Mutating a nanobody against a YhcH/YjgK/YiaL family protein

The target is a YhcH/YjgK/YiaL family protein from Enterobacterales: MITFNISQNCHSVDLITRILKHPCLSLDVLSNKATGKYTAEGEDWFYIISEGVTAESINNQAEFHKEYGDIQMVIQGIEMIEFSNLRPDREEINTQATAPDLFFIPAHQTQSKVILNEGDYAVFYPSEIHKPMCNTADGSHHVKKVVVKFPCKLFFEPTLSL

The starting nanobody, numbered sequentially like the target, is: QVQLVESGGGLVQAGGSLKVSCAASGRTFSSLSMAWFRQAPGKEREFVSGILRDGSSKYADSVKGRFTISRDNTKNTVSLQMDSLKPEDTAVYYCAASSGGLIVNKTPDDAHYWGQGTQVTVSS

In silico complex, binder last:
């Protein structure tokens, strides 16, 4: 997991920096764009602009992906994302959603937290468990956000040998 | 898991009204964002209306002012009241839900659960 603000370069990962420099992902452009699924010409990544209302953590689901990494950025509002430092274990119950490359893992404890303000983003690679759309300590927020999906070959299932 | 079942579709004359409903079971209904999509023959599935966790609503431009979405968290239902119906509103209407509390204008990629659909036919 990586977290930065769009106003600064993420010097540790060239791919993320290259994606976020694309003109379609500037906050001004995103703020004026309707919710929907979009592509960028000549790119192998796509992005989803969505709106919603955060809720208490118990009312959200922990999830992970196998084929795509996520760049989750707040366009407007405030979002808390819970996450785990553990990967899905083979013995943990998970359910594939009807949406492609989306797996729910509801019994997994997501005890780590990141708070995203406007222009803040978090990167979740395949296998990284996260629970988005959670309330902050100040309660519920309306959020406009983008999720950039980029192809990634980093998924693995660790053995239960911690 | 969430199961979604639509009802209330049928045949109605242009200028008439119809109400479609979607019953949800499984997860806590109040934690879902709910939406209606529709698909006319030979066309892509399109967003019609959505309702967020707090009851705030969104509408496609083509239906704004004619359609009203509502939710009843005690009955675990979302409904779409369709007034001033036009032949162009003829489609299969699908209920969709997201456990992440998000709504998008289109794409199955953002809906976590789908109903099987209900036919609405508007005759001229």
């Amino acid at each position: 997991m990586i977290t930065f603000n769009i106003s600064q370069n993420c010097h540790s990962v060239d791919l993320i920096t290259r994606i976020l420099k694309h003109p379609c992902l500037s906050l001004d452009v995103l703020s004026n764009k309707a919710t929907g699924k979009y592509t960028a010409e000549g790119e192998d990544w796509f992005y989803i602009i969505s709106e919603g209302v955060t809720a208490e953590s118990i009312n959200n689901q922990a999830e992970f992906h196998k084929e795509y990494g996520d760049i989750q950025m707040v366009i407007q509002g405030i979002e808390m994302i819970e996450f785990s430092n553990l990967r899905p274990d083979r013995e943990e119950i998970n359910t594939q959603a009807t949406a492609p490359d989306l797996f729910f893992i509801p019994a997994h404890q997501t005890q780590s937290k990141v708070i995203l303000n406007e222009g803040d983003y978090a990167v979740f690679y395949p296998s990284e468990i996260h629970k988005p759309m959670c309330n902050t300590a100040d309660g519920s927020h309306h959020v406009k956000k983008v999720v950039v999906k980029f192809p990634c070959k980093l998924f693995f299932e660790p053995t239960l040998s911690l | 898991q969430v199961q979604l079942v639509e009802s209330g579709g049928g045949l109605v004359q242009a200028g008439g009204s119809l109400k479609v409903s979607c019953a949800a079971s499984g997860r806590t209904f109040s934690s879902l964002s709910m939406a209606w999509f529709r698909q006319a023959p030979g066309k892509e599935r399109e967003f019609v209306s959505g309702i967020l966790r707090d009851g705030s609503s969104k509408y496609a431009d083509s239906v704004k002012g004619r359609f009203t979405i509502s939710r009843d968290n005690t009955k675990n239902t979302v409904s779409l009241q369709m007034d001033s119906l036009k032949p162009e509103d003829t489609a299969v209407y699908y209920c969709a839900a997201s456990s992440g509390g998000l709504i998008v204008n289109k794409t199955p990629d953002d809906a976590h659960y789908w109903g099987q659909g209900t036919q609405v036919t508007v005759s001229s």

All structures and binding changes described here are computational predictions rather than experimental observations.

1. S31L in CDR1 and R53L in CDR2 together give a poorer predicted binder than the start. Leu31 rests against target Asn59 as the serine did, but Leu53 gives up the arginine's hydrogen bonds to target Asn60 and the Val53 backbone, along with its contact with Ala55. Losing those polar anchors is the likelier cause.

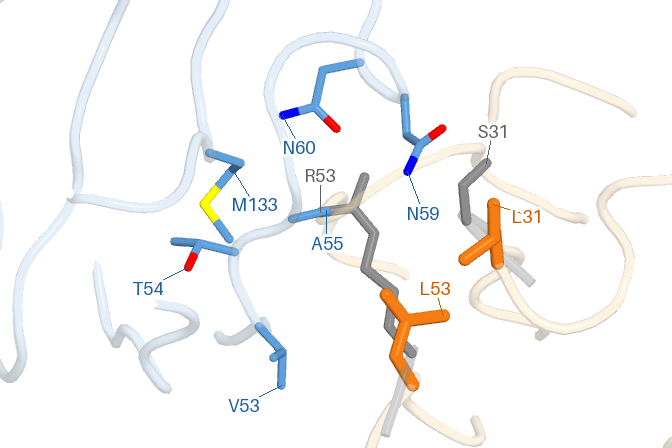
S31L and R53L near target Val53, Ala55, Asn59 and Asn60, with old side chains gray, new ones orange and target residues blue. Throughout, dashed lines are the polar contacts of just the one model drawn; some don't hold up in repeat predictions, and the text doesn't count them.

2. With L52F in CDR2, predicted affinity is lower. Leu52 lies against target Gly52 and Val53, whereas Phe52 meets Ala55 and Asn59 with the nanobody docked differently. In this background, the original arrangement apparently does not accommodate the ring.

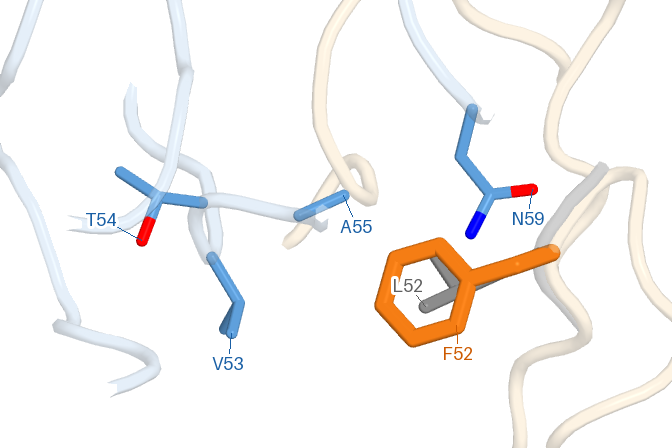
L52F near target Val53, Ala55 and Asn59, with the old binder superposed on the new pose.

3. K58I in CDR2 plus G101E in CDR3 makes a much poorer predicted binder. In the incumbent, still the starting design, Lys58 forms a salt bridge with target Glu51 and Gly101 pairs backbone to backbone with target Val53. The variant cannot be placed reliably. Removing a positive charge and adding a negative one near Glu51 could both contribute.

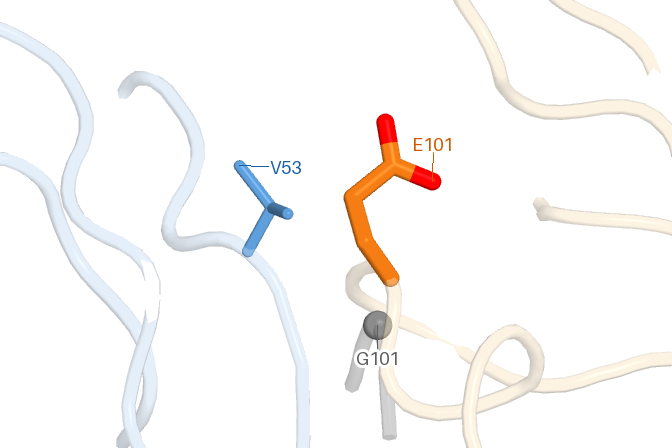
G101E beside target Val53.

4. Combining L52F with L102I in CDR3 lowers predicted affinity. Binder Leu102 normally nestles among target Ser50, Glu51, Met133 and Lys145. Phe52 alone still gives a defined pose, but this pair does not, so a β-branched side chain may fit that site awkwardly.

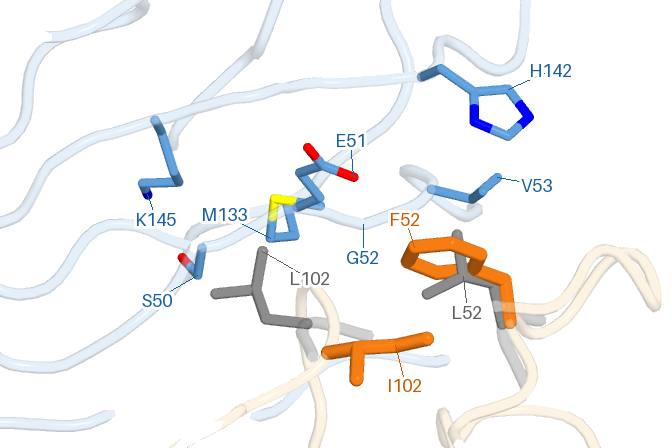
L52F and L102I overlaid on the earlier pose, among target Ser50 to Val53, Met133, His142 and Lys145.

5. M34I in CDR1 leaves predicted affinity essentially unchanged. Neither methionine nor isoleucine makes lasting contact with the target, consistent with a conservative swap outside the interface. The starting design remains the incumbent.

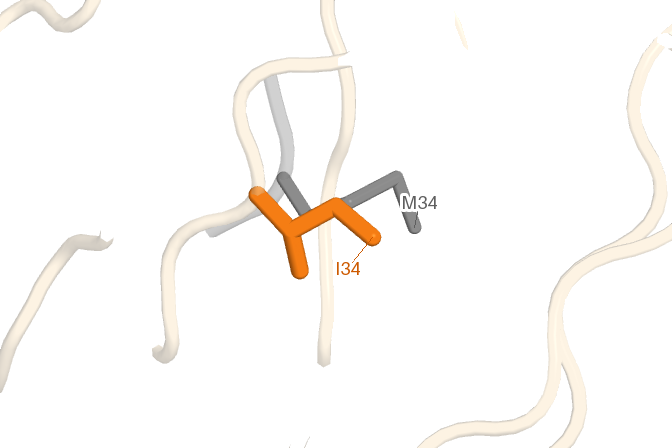
M34I, with no target residue close enough to draw.

6. N105Q in CDR3 yields a better predicted binder and becomes the incumbent. Asn105 touches target Thr35 and hydrogen-bonds to its side chain and backbone; Gln105 holds Thr35 through its own backbone. Binder Val104 gains contact with target Gly36, while binder Asp109 loses its packing and salt bridge with target Lys37. The loop may settle more comfortably, but the contacts alone do not explain the gain.

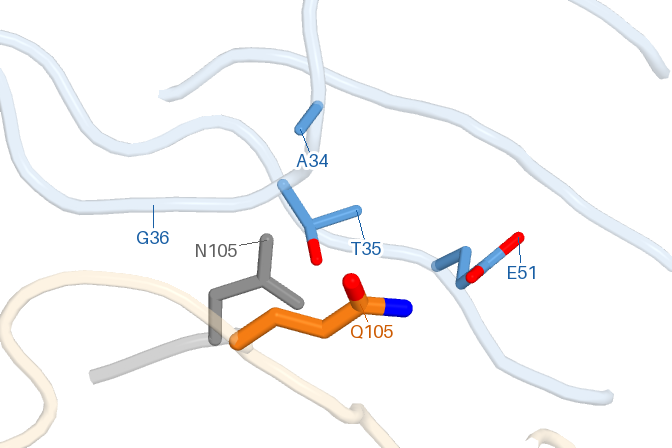
N105Q beside target Ala34, Thr35, Gly36 and Glu51.

7. With G101F and L102Y, predicted affinity is much lower, and no convincing binding mode emerges. In the incumbent, Gly101 grazes target Glu51 to Val53 and Met133, while the neighboring leucine occupies the site by Met133 and Lys145. Aromatic rings probably demand too much room so close to the target strand.

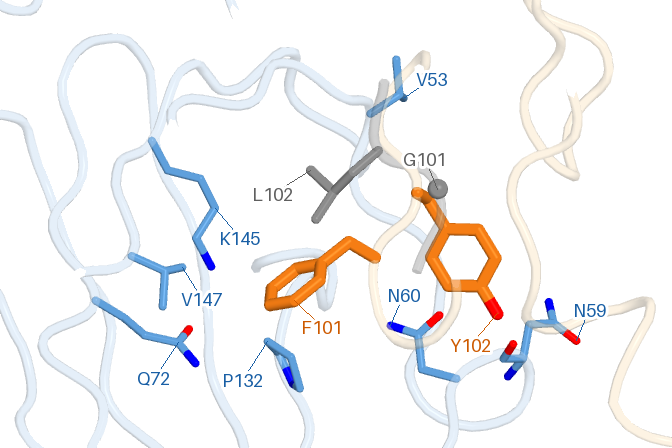
G101F and L102Y with target Val53, Asn59, Asn60, Pro132 and Lys145.

8. D54G in CDR2 produces a much poorer predicted binder. Asp54 leans on target Val53 and hydrogen-bonds to His142, and glycine does neither. This single mutation argues that the aspartate is an important anchor, although glycine may also loosen the loop.

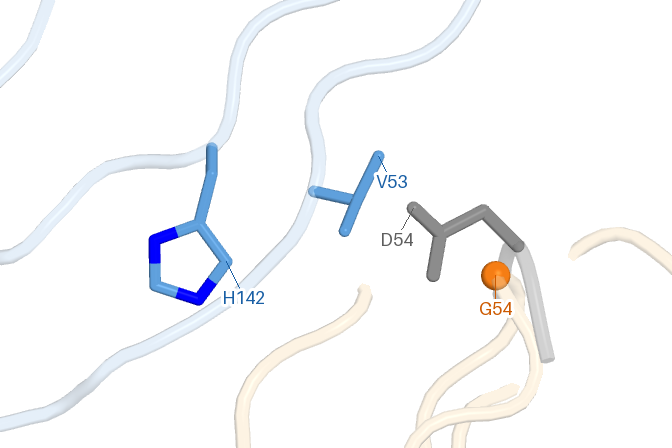
D54G beside target Val53 and His142.

9. L102N with I103T sharply lowers predicted affinity and leaves the pose uncertain. Binder Leu102 offers a nonpolar surface to target Met133 and Lys145, and Ile103 makes a main-chain hydrogen bond with target Glu51. Threonine could in principle keep that bond, so I suspect the polar asparagine more, though the design does not separate them.

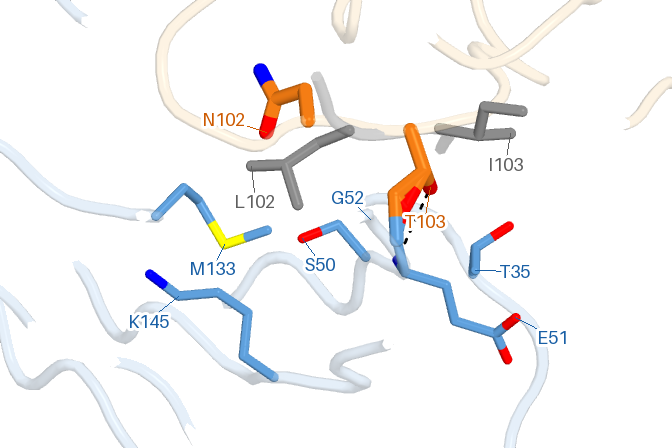
L102N and I103T among target Ser50, Glu51, Met133 and Lys145.

10. The design carrying R27T in CDR1 and K106Y in CDR3 is a poorer predicted binder. Thr27 loses the arginine's contact with target Gln61. Tyr106 lies against target Ala34 and Thr35 but lacks the lysine's main-chain hydrogen bond to Thr35. A new backbone bond between binder His112 and target Thr98 apparently does not compensate.

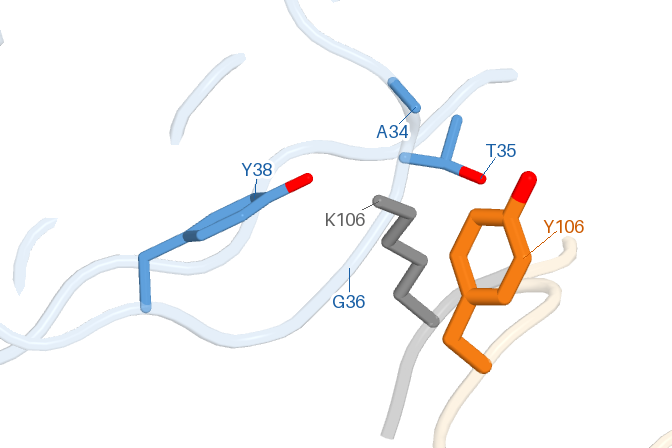
K106Y near target Ala34, Thr35, Gly36 and Tyr38.

11. With S99L and G100R in CDR3, predicted affinity is higher, and both join Gln105 in the incumbent. The small original residues only skim the target. Leu99 now covers target Gln61 and Phe104, while Arg100 forms a salt bridge with Glu63 and lies against the target's Leu102. Binder Asp109 also regains its salt bridge to target Lys37 and touches Ile48, and binder His112 reaches target Ala97. Filling unused space with complementary chemistry plausibly helps, though neither mutation can be credited alone.

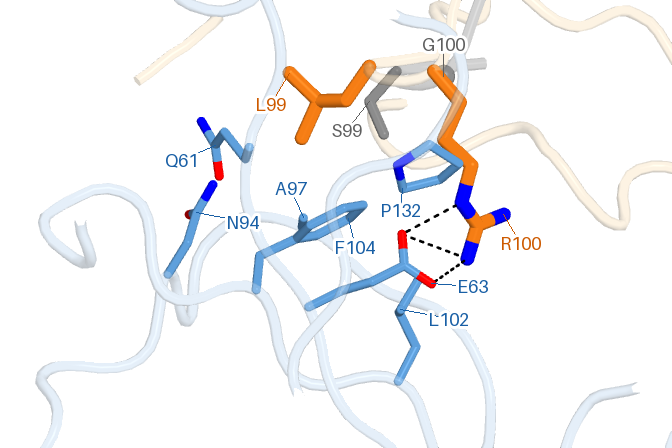
S99L and G100R with target Gln61, Glu63, Leu102 and Phe104.

12. S56N in CDR2 together with G101D gives a much poorer predicted binder. Asn56 loses only a glancing contact with target His142. Asp101 still hydrogen-bonds to the target Val53 backbone, but the glycine's backbone-to-backbone pairing is gone. Binder Arg53 also lets go of Val53, and binder Leu102 of target Lys145, suggesting that a side chain at 101 disturbs its neighbors.

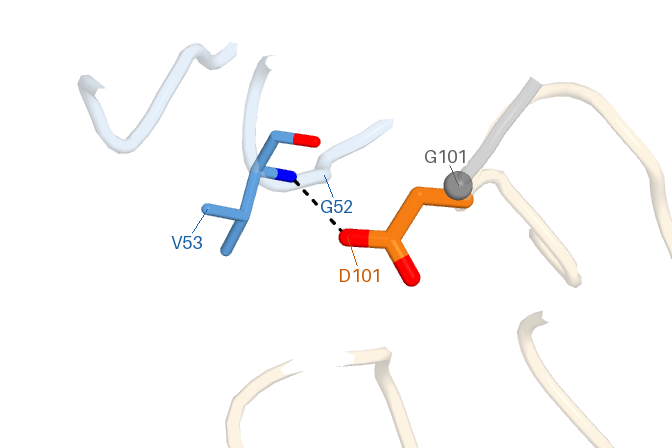
G101D beside target Gly52 and Val53.

13. L52F, made on the current incumbent, raises predicted affinity and is carried forward. The ring keeps the leucine's contacts with target Gly52 and Val53 and extends to Glu51 and His142. Binder Lys106 gains contact with target Ala34 and a backbone bond to Thr35, while binder Asp109 trades its salt bridge with target Lys37 for packing. The same mutation shifts the pose in design 2; perhaps the intervening CDR3 changes now hold the nanobody where the larger ring is useful.

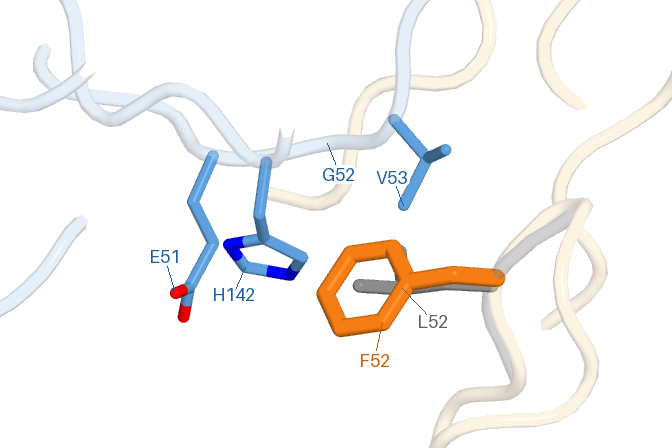
L52F among target Glu51, Gly52, Val53 and His142.

14. After L99F and I103V, predicted affinity is about the same, and the incumbent stays. Phe99 leaves target Gln61, keeps Phe104 and adds target Thr98, Ala99 and Leu102. Val103 preserves the backbone bond to target Glu51. Elsewhere, gains and losses seem to cancel: for instance, binder Lys106 gains a backbone bond to target Lys37 as Gly101 loses its bond to target Val53.

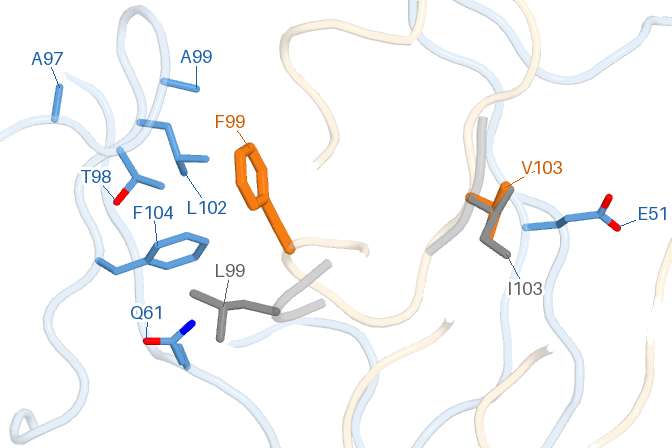
L99F and I103V with target Glu51, Gln61, Thr98, Ala99, Leu102 and Phe104.

15. F52S plus R100L makes a much poorer predicted binder. Ser52 retains none of the ring's contacts, and Leu100 touches target Phe104 but cannot pair with Glu63. Binder Arg53 and Gly101 also lose interactions with target Val53, and binder Leu102 with target Lys145. Lost bulk and lost charge may both matter.

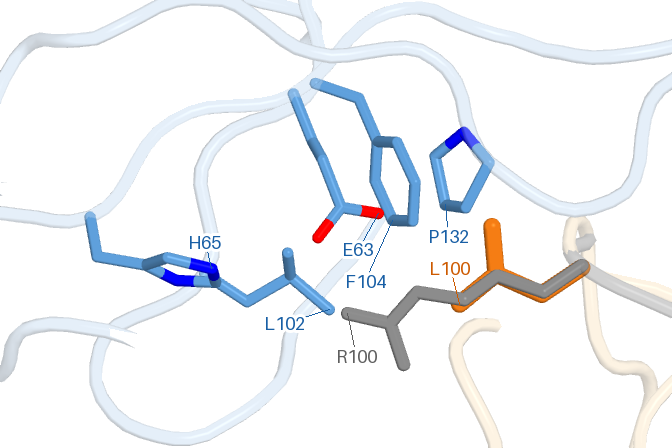
R100L near target Glu63, His65, Leu102 and Phe104.

16. With F52L and the CDR3 mutation D109V, predicted affinity is much lower. The nanobody docks differently, moving Leu52 to target Ala55 and Asn59. Asp109 contacts target Lys37 and Ile48, whereas Val109 contacts Gly36 and Ile48. Since design 11 holds its pose with Leu52, the shift points to D109V, perhaps through loss of the negative charge near Lys37.

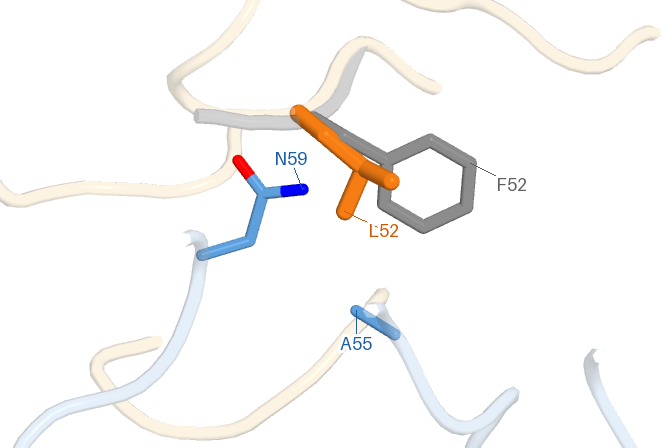
F52L near target Ala55 and Asn59, with the old binder superposed on the new pose.

The best overall is design 13, a much better predicted binder than the start, carrying L52F, S99L, G100R and N105Q: QVQLVESGGGLVQAGGSLKVSCAASGRTFSSLSMAWFRQAPGKEREFVSGIFRDGSSKYADSVKGRFTISRDNTKNTVSLQMDSLKPEDTAVYYCAASLRGLIVQKTPDDAHYWGQGTQVTVSS

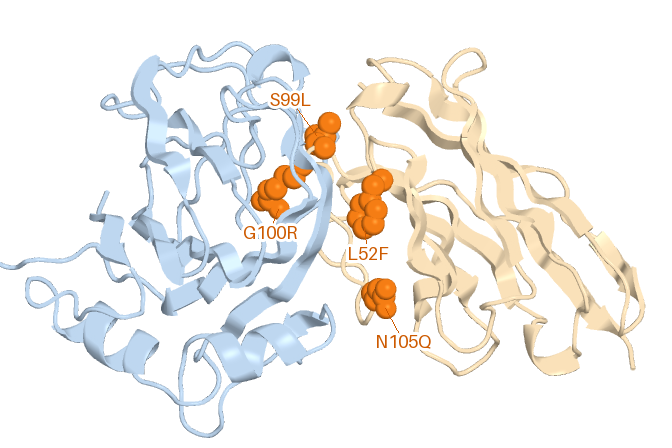
The final complex, with the target pale blue, the binder pale orange and side chains that differ from the start as orange spheres.

The predictions favor a binder whose CDR3 backbone pairs with the target strand from Glu51 to Val53. That means glycine at binder position 101, leucine at 102 against target Met133 and Lys145, and isoleucine or possibly valine at 103. Alongside, they favor a sizeable hydrophobic residue at 99 over target Phe104, arginine at 100 facing target Glu63, glutamine at 105 by target Thr35, and aspartate at 109 near target Lys37.

In CDR2, they favor keeping Arg53 and Asp54 around target Val53 and Lys58 opposite target Glu51, with phenylalanine at 52 only once the CDR3 mutations are in place. The changes to avoid, mostly inferred from paired mutations, are bulk or negative charge at 101, polar, aromatic or β-branched replacements at 102, a small residue at 52, and removal of the charged anchors.